Designing a minibinder for a dinitrogenase iron-molybdenum cofactor biosynthesis domain

The surface this binder covers is made of a loop bearing two phenylalanines and an arginine, together with the neighbouring faces of two helices. It belongs to a dinitrogenase iron-molybdenum cofactor biosynthesis domain-containing protein from the TACK group of archaea.

The target sequence, possibly one domain of the protein, is: MGKVRVALPTKDDKGLDDEVSEMFGKAKTITIVDISDGKIEEVKMIQNPAASFRFGAGPIVVKTLVDMRTDVIVAGELGPGASALIEDHKMCKVTVKPGTRVREAIKIAEPRFVKIRSRDFEDSSS

The starting design, a 93-residue minibinder, is: DLLEKKKELFEEAKEDFKELAKILVNTTAKTEKKKKLYERLAKKNEKEFDKLLDFAAKILLTDPEITEKDVEKFLDKVAESFIATFYRKIAKV

Computed backbone of the complex, before any changes:
């Protein structure tokens, strides 16, 4: 299993009790969950840099997550540009219903973590 | 009315592209030298897409069968292309 970084577009700053946002690109926040050996190691929140855009917000969110080295995006439906960027950067996308609690969404996505190659703590920079 | 709503979407897209360009430069430029270069590329990108939006507006605003929703979908695709084109430009330098 190793290390997995999961990102979820969320409504607020409630961590695991936050809810997946109804809109990917216009989520108020992004919740980052770092999972190590199947256990949640860290939960943090960032403000969504694209939240104020009417157009193009989805791809900006994806680019932000790429720069943060995200492995899995757990969200509702995405636009075709955002989806293509996710595929181009070989990130995993797991679809959940908007309003799903972060804790529950992580459990829904866990089967996909097995397909992501494990990363040891010793060599996280490669 | 419908025509005014469609016009508003095009103006919002132009404003969004300006802000998007600033974000893209700030996200991608690691040095002050790159920041100046990438700002020039972003300005070229803005000019190209302003012309595309002006041309598309002439076509889409005058067609009564084109809905506000159709314009929104089109502009969202154009915004995705704006981002992709910017990344292609900086990859070449």
């Amino acid at each position: 299993m190793g290390k997995v970084r999961v990102a979820l577009p969320t409504k607020d700053d409630k961590g695991l009790d936050d809810e997946v946002s109804e809109m990917f690109g216009k989520a108020k926040t992004i919740t980052i969950v770092d999972i190590s050996d199947g256990k949640i190691e860290e939960v943090k929140m960032i403000q969504n840099p694209a939240a104020s855009f009417r157009f193009g917000a989805g791809p900006i969110v994806v680019k932000t997550l790429v720069d943060m080295r995200t492995d899995v995006i757990v969200a509702g439906e995405l636009g075709p540009g955002a989806s293509a960027l996710i595929e181009d950067h070989k990130m995993c996308k797991v679809t959940v219903k908007p309003g799903t609690r972060v804790r529950e969404a992580i459990k829904i996505a866990e089967p996909r973590f097995v397909k992501i190659r494990s990363r040891d703590f010793e060599d996280s920079s490669s | 009315d419908l025509l005014e709503k469609k016009k508003e979407l095009f103006e919002e897209a132009k404003e969004d592209f300006k802000e998007l360009a600033k974000i893209l430069v700030n996200t991608t430029a690691k040095t002050e030298k790159k920041k100046k270069l990438y700002e020039r590329l972003a300005k070229k990108n803005e000019k190209e897409f302003d012309k595309l939006l002006d041309f598309a507006a002439k076509i889409l605003l005058t067609d009564p069968e084109i809905t506000e929703k159709d314009v929104e979908k089109f502009l969202d695709k154009v915004a995705e292309s704006f981002i992709a084109t910017f990344y292609r430009k900086i990859a070449k330098v």

Structures and outcomes alike are computed, not measured, and reflect how a structure prediction model rates each variant's interface. Each step edits the best binder so far, called the template.

Step 1. Glu72 to Met changes helix 3 of the starting design, which has no reliable placement on the target and so no contacts to assign. The prediction is essentially unchanged. The variant cannot be placed reliably either, and the start remains the template.

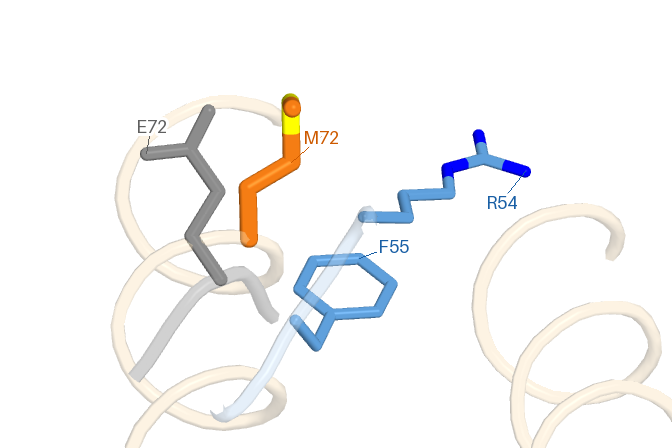
Glu72 to Met beside target Arg54 and Phe55, with the old side chain gray, the new one orange and target residues blue. Only one of the repeated predictions is pictured each time, with dashes for its possible hydrogen bonds; only those that persist from model to model count as bonds in the text.

Step 2. Ile23 to Leu in helix 1 comes with Tyr87 to Gln in helix 3, again with no earlier contacts to go on. Predicted affinity increases, and the pair enters the template. The binder now has a defined pose, with Leu23 against target Pro49 and Phe53, and Gln87 just grazing target Lys63. Leucine's different branching may suit that nonpolar patch, or losing the bulky tyrosine may let the helices settle, but the effects cannot be separated.

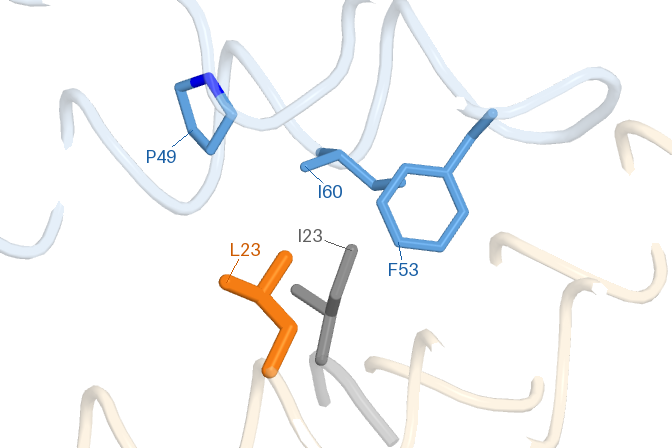
Ile23 to Leu, with target Pro49, Phe53 and Ile60.

Step 3. Glu12 to Ser and Glu19 to Val both fall in helix 1, where Glu12 forms a salt bridge with target Arg54 and Glu19 lies against target Phe53. The variant comes out far behind in the prediction and is dropped. It has no dependable pose. Losing the charge pair may contribute, as may introducing two residues that favor a helix less than glutamate does.

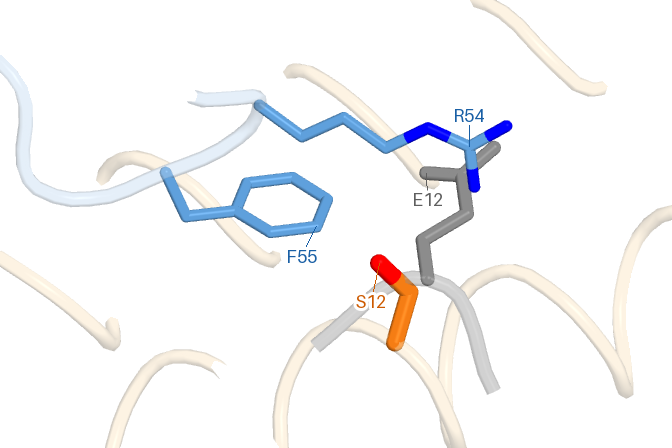
Glu12 to Ser, with target Arg54 and Phe55.

Step 4. Leu23 to Lys replaces the contact with target Pro49 and Phe53, while Asp76 to Ser, in helix 3, replaces a side chain hydrogen-bonded to the backbone of target Gly56. Together they are expected to hurt badly, so the template stands. The model no longer settles on a placement. A charge on a nonpolar patch and a serine too short for the backbone bond are both plausible causes.

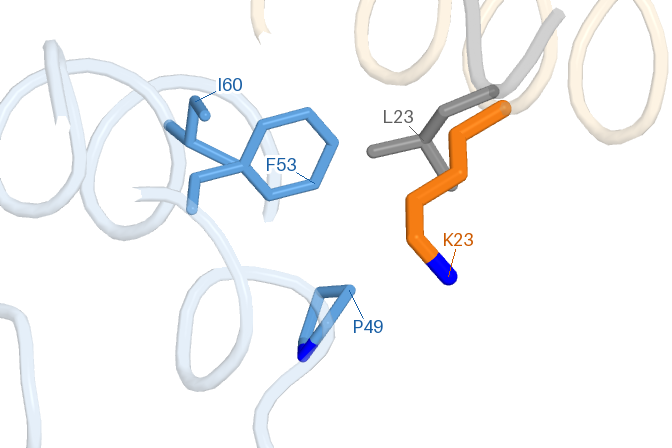
Leu23 to Lys, laid onto the earlier design's pose, with target Pro49, Phe53 and Ile60.

Step 5. Glu12 to Arg reverses the charge of the residue paired with target Arg54. Predicted affinity decreases, and the edit is discarded. The pose becomes uncertain, probably because an attraction has turned into repulsion between two arginines.

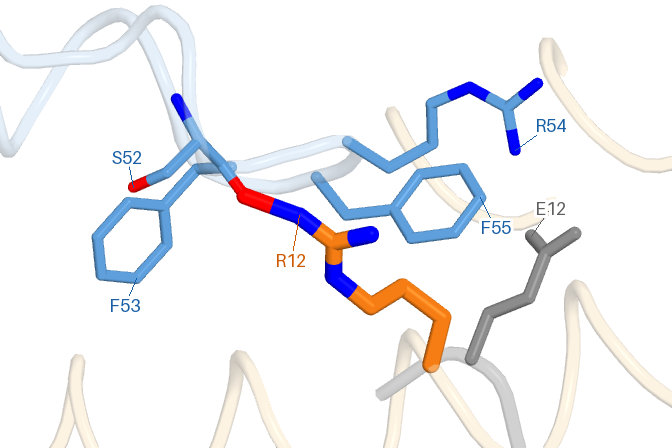
Glu12 to Arg, with target Ser52, Phe53, Arg54 and Phe55.

Step 6. Leu9 to Phe enlarges a helix 1 residue that rests on target Phe55. This variant is predicted to bind much more weakly, and leucine stays. With no trustworthy pose to inspect, one can only infer that the space around the target's ring is too tight for a second rigid ring.

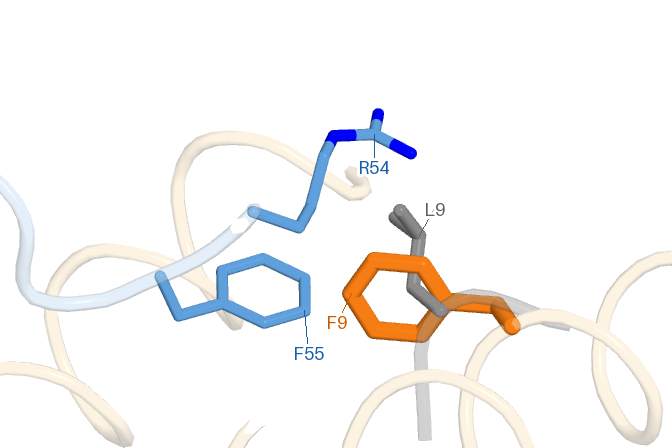
Leu9 to Phe, laid onto the earlier design's pose, with target Arg54 and Phe55.

Step 7. Ala13 to Leu and Leu75 to Met alter residues that meet target Phe55 from helices 1 and 3, respectively. The result is far inferior by the score and is not kept. The binder loses its defined placement. A leucine at 13 could fill space that the ring needs, although the methionine may share the blame.

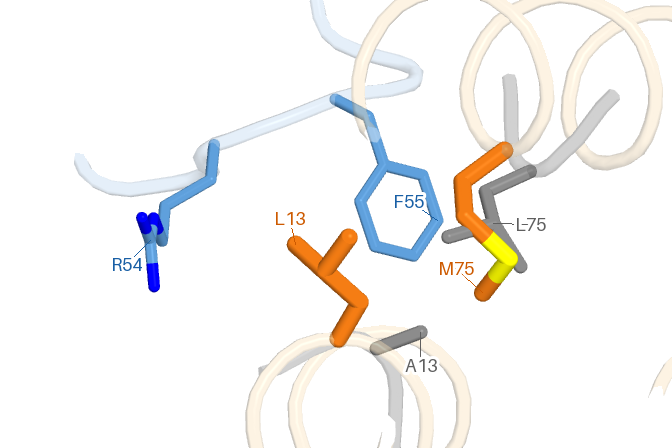
Ala13 to Leu and Leu75 to Met, with target Arg54 and Phe55.

Step 8. Glu19 to Ile changes a contact with target Phe53, and Leu75 to Tyr one with target Phe55. Predicted affinity falls steeply, leaving the template as it is. No reliable complex emerges. Tyrosine may crowd the Phe55 pocket, and a beta-branched residue at 19, also present in step 3, may sit poorly in the helix.

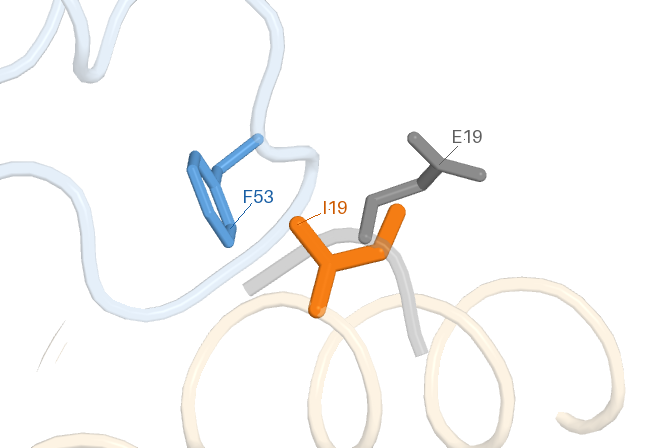
Glu19 to Ile, with target Phe53.

Step 9. Leu20 to Gln puts a polar group on a helix 1 residue that touches target Phe53 and Ile60. The variant is predicted to bind far more tightly and becomes the template. Gln20 keeps both contacts and adds hydrogen bonds to the backbone of target Phe55 and Gly56. Binder Glu12, Leu24 and Glu80 gain contacts with target Phe55, Ile60 and Gly79, respectively, while binder Leu23 leaves target Phe53. The amide probably satisfies loop backbone groups that leucine could only cover.

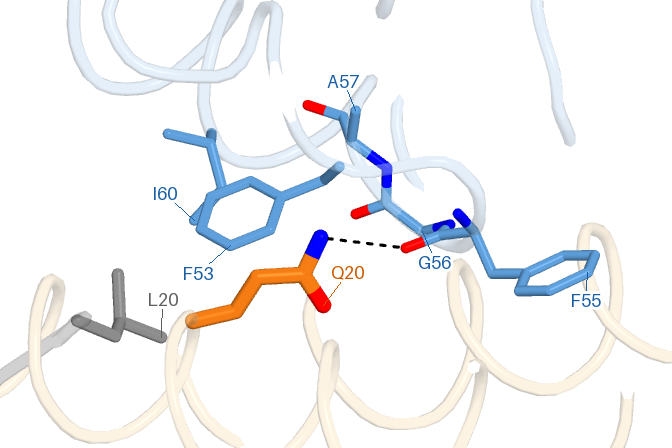
Leu20 to Gln, with target Phe53, Phe55, Gly56, Ala57 and Ile60.

Step 10. Glu12 to Asp and Glu19 to Ala shorten two side chains, the first touching target Arg54 and Phe55, the second target Phe53. The prediction stays about level, and neither edit is carried forward. Asp12 retains the salt bridge and Ala19 still reaches Phe53, suggesting that glutamate's length is dispensable at both sites. Binder Leu23 regains target Phe53, while Gln20 loses its bond to target Gly56.

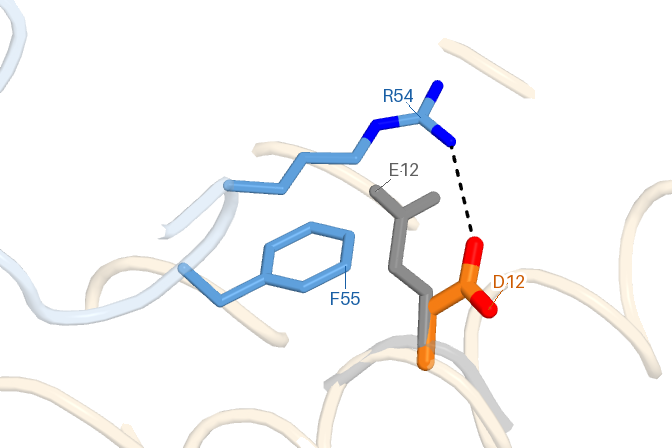
Glu12 to Asp, with target Arg54 and Phe55.

Step 11. Leu75 to Thr makes a neighbour of target Phe55 smaller and more polar. Predicted affinity holds steady, and the template keeps leucine. Threonine still meets the ring, so a modest side chain seems sufficient here.

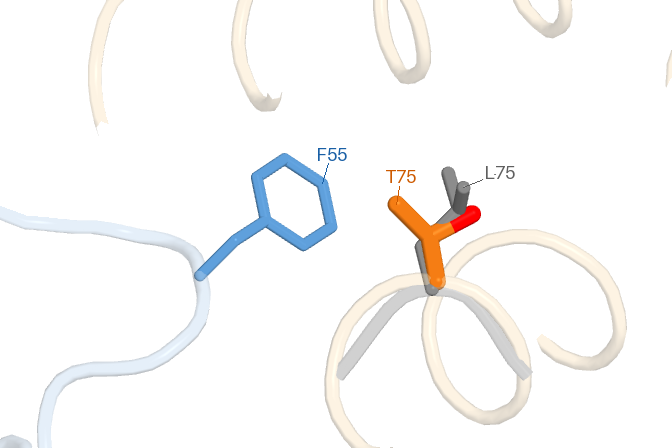
Leu75 to Thr, with target Phe55.

Step 12. Glu19 to Asn and Leu75 to Lys revisit the contacts with target Phe53 and Phe55. The pair comes out behind in the prediction and is set aside. Asn19 only brushes Phe53, and although Lys75 lies along Phe55, binder Leu9 loses that ring and Gln20 loses its bond to target Gly56. A charge beside the pocket may disturb it, though the asparagine could also matter.

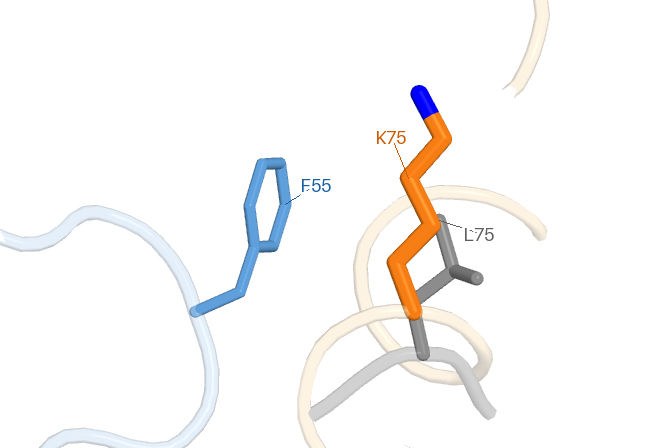
Leu75 to Lys, with target Phe55.

Step 13. Glu12 to Leu removes the carboxylate paired with target Arg54, and Leu24 to Tyr enlarges a helix 1 residue touching target Ile60 and Lys63. By the score the variant is comparable, so the template is unchanged. Leu12 lies against target Arg54 and Phe55, while Tyr24 keeps only Lys63. Binder Thr28 gains a hydrogen bond to target Lys63, Gln87 gains one to the backbone of target Pro59, and Leu23 returns to target Phe53, but Gln20 releases target Gly56. The salt bridge from position 12 appears replaceable, at least with these possible compensations.

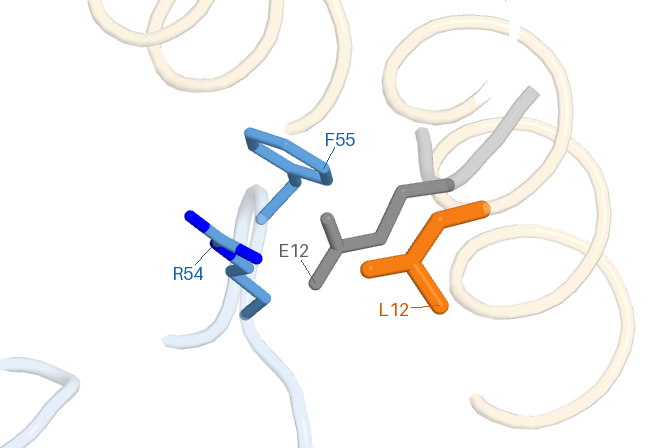
Glu12 to Leu, with target Arg54 and Phe55.

Step 14. Glu72 to Gln and Ala79 to Ser change two helix 3 residues that contact target Phe55, with Glu72 also forming a salt bridge to target Arg54. Predicted binding is much the same, and neither is adopted. Gln72 makes only glancing contact with those residues, Ser79 stays on the ring, and binder Arg88 picks up target Leu85. This salt bridge, too, seems individually expendable.

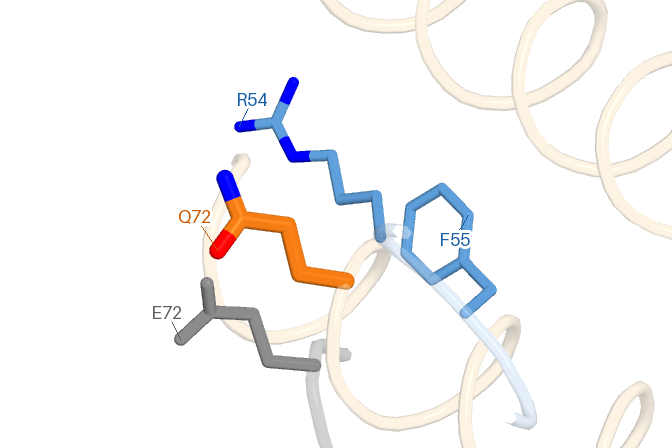
Glu72 to Gln, with target Arg54 and Phe55.

Step 15. Thr27 to Met lengthens a helix 1 residue that scarcely reaches target Lys63, and Thr67 to Val changes a loop residue with no persistent target contact. The variant comes out ahead in the prediction and is the new template. Met27 now rests against Lys63, Val67 stays clear of the target, and Gln20 gives up its bond to target Gly56. Methionine plausibly covers the lysine's hydrocarbon stem, but an indirect contribution from the valine cannot be excluded.

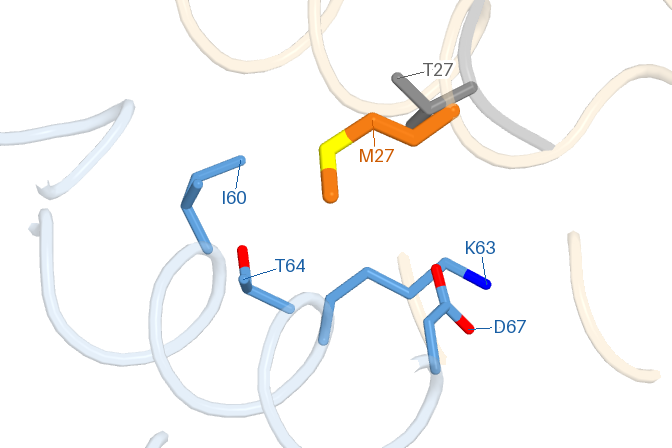
Thr27 to Met, with target Ile60, Lys63, Thr64 and Asp67.

Step 16. Glu19 to Gln neutralizes a residue on target Phe53, and Ser81 to Leu extends a helix 3 residue that skims target Pro80. Expected affinity hardly moves, and the template stays. Gln19 preserves its contact and Leu81 makes a fuller one with Pro80. The contacts do not explain why the extra packing brings no gain.

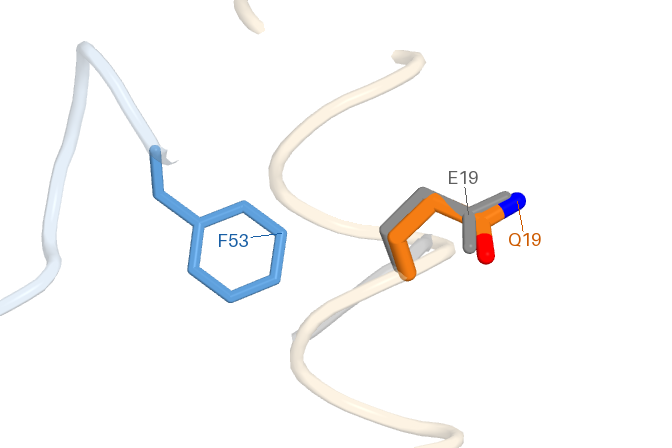
Glu19 to Gln, with target Phe53.

Step 17. Leu75 to Phe alters a contact with target Phe55. Alongside it, Glu80 to Leu replaces a helix 3 residue that nestles among target Gly56, Pro59, Gly79 and Gly81 and hydrogen-bonds to the backbone of target Gly81 and Ala82. Predicted affinity decreases sharply, and both edits are rejected. Phe75 still meets Phe55, but Leu80 keeps only Pro59 and Gly81, without hydrogen bonds. Binder Glu12 and Ala84 lose target Phe55 and Leu85, respectively, while binder Leu9 and Leu23 gain target Arg54 and Phe53. Glutamate probably caps exposed backbone NH groups at the start of a target helix, which leucine cannot do, although crowding by Phe75 may also contribute.

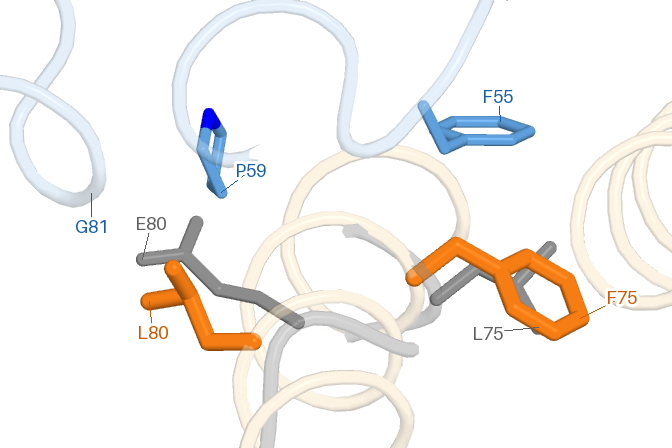
Glu80 to Leu and Leu75 to Phe, with the old binder laid onto the new pose beside target Phe55, Pro59 and Gly81.

The best design overall is the template from step 15, far superior to the start by the score and with a confidently modelled interface. It carries Leu20 to Gln, Ile23 to Leu, Thr27 to Met, Thr67 to Val and Tyr87 to Gln.

Its sequence is: DLLEKKKELFEEAKEDFKEQAKLLVNMTAKTEKKKKLYERLAKKNEKEFDKLLDFAAKILLTDPEIVEKDVEKFLDKVAESFIATFQRKIAKV

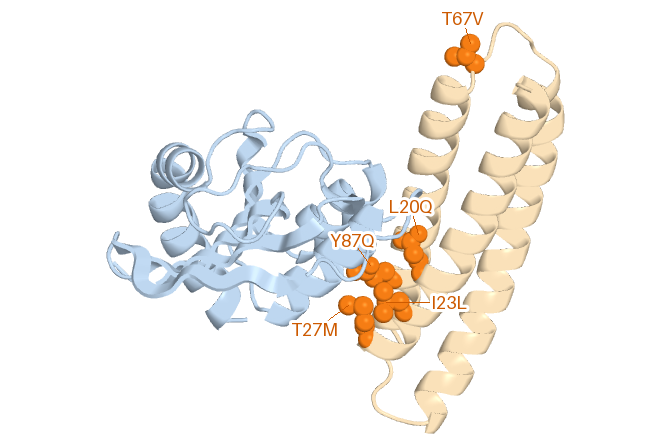
The whole final complex, with the target pale blue, the binder pale orange and side chains that differ from the start as orange spheres.

The predictions favor a binder that surrounds target Phe55 with small or aliphatic side chains, here Leu9, Ala13, Leu75 and Ala79, with Thr75 or Ser79 tolerated. They also favor polar partners for the target's exposed backbone: binder Asp16, Gln20 and Asp76 along the loop from Arg54 to Gly56, and binder Glu80 at target Gly81 and Ala82. Glutamine at 20 is the one gain traced to a single edit. Binder Leu23, Leu24 and Met27 give nonpolar cover to target Ile60 and Lys63, while binder Ile83, Ala84 and Gln87 cover target Pro59 and Leu85, and Arg88 pairs with target Asp88.

Acids at binder positions 12 and 72 suit target Arg54, though each is absent from a variant that scores similarly, and position 19 accepts Glu, Gln or Ala. The predictions argue directly against Phe at 9 and Arg at 12. With less certainty, because the edits come in pairs, they disfavor bulk at 13, beta-branching at 19, lysine at 23 or 75, aromatic rings at 75, and loss of the backbone-binding carboxylates at 76 and 80.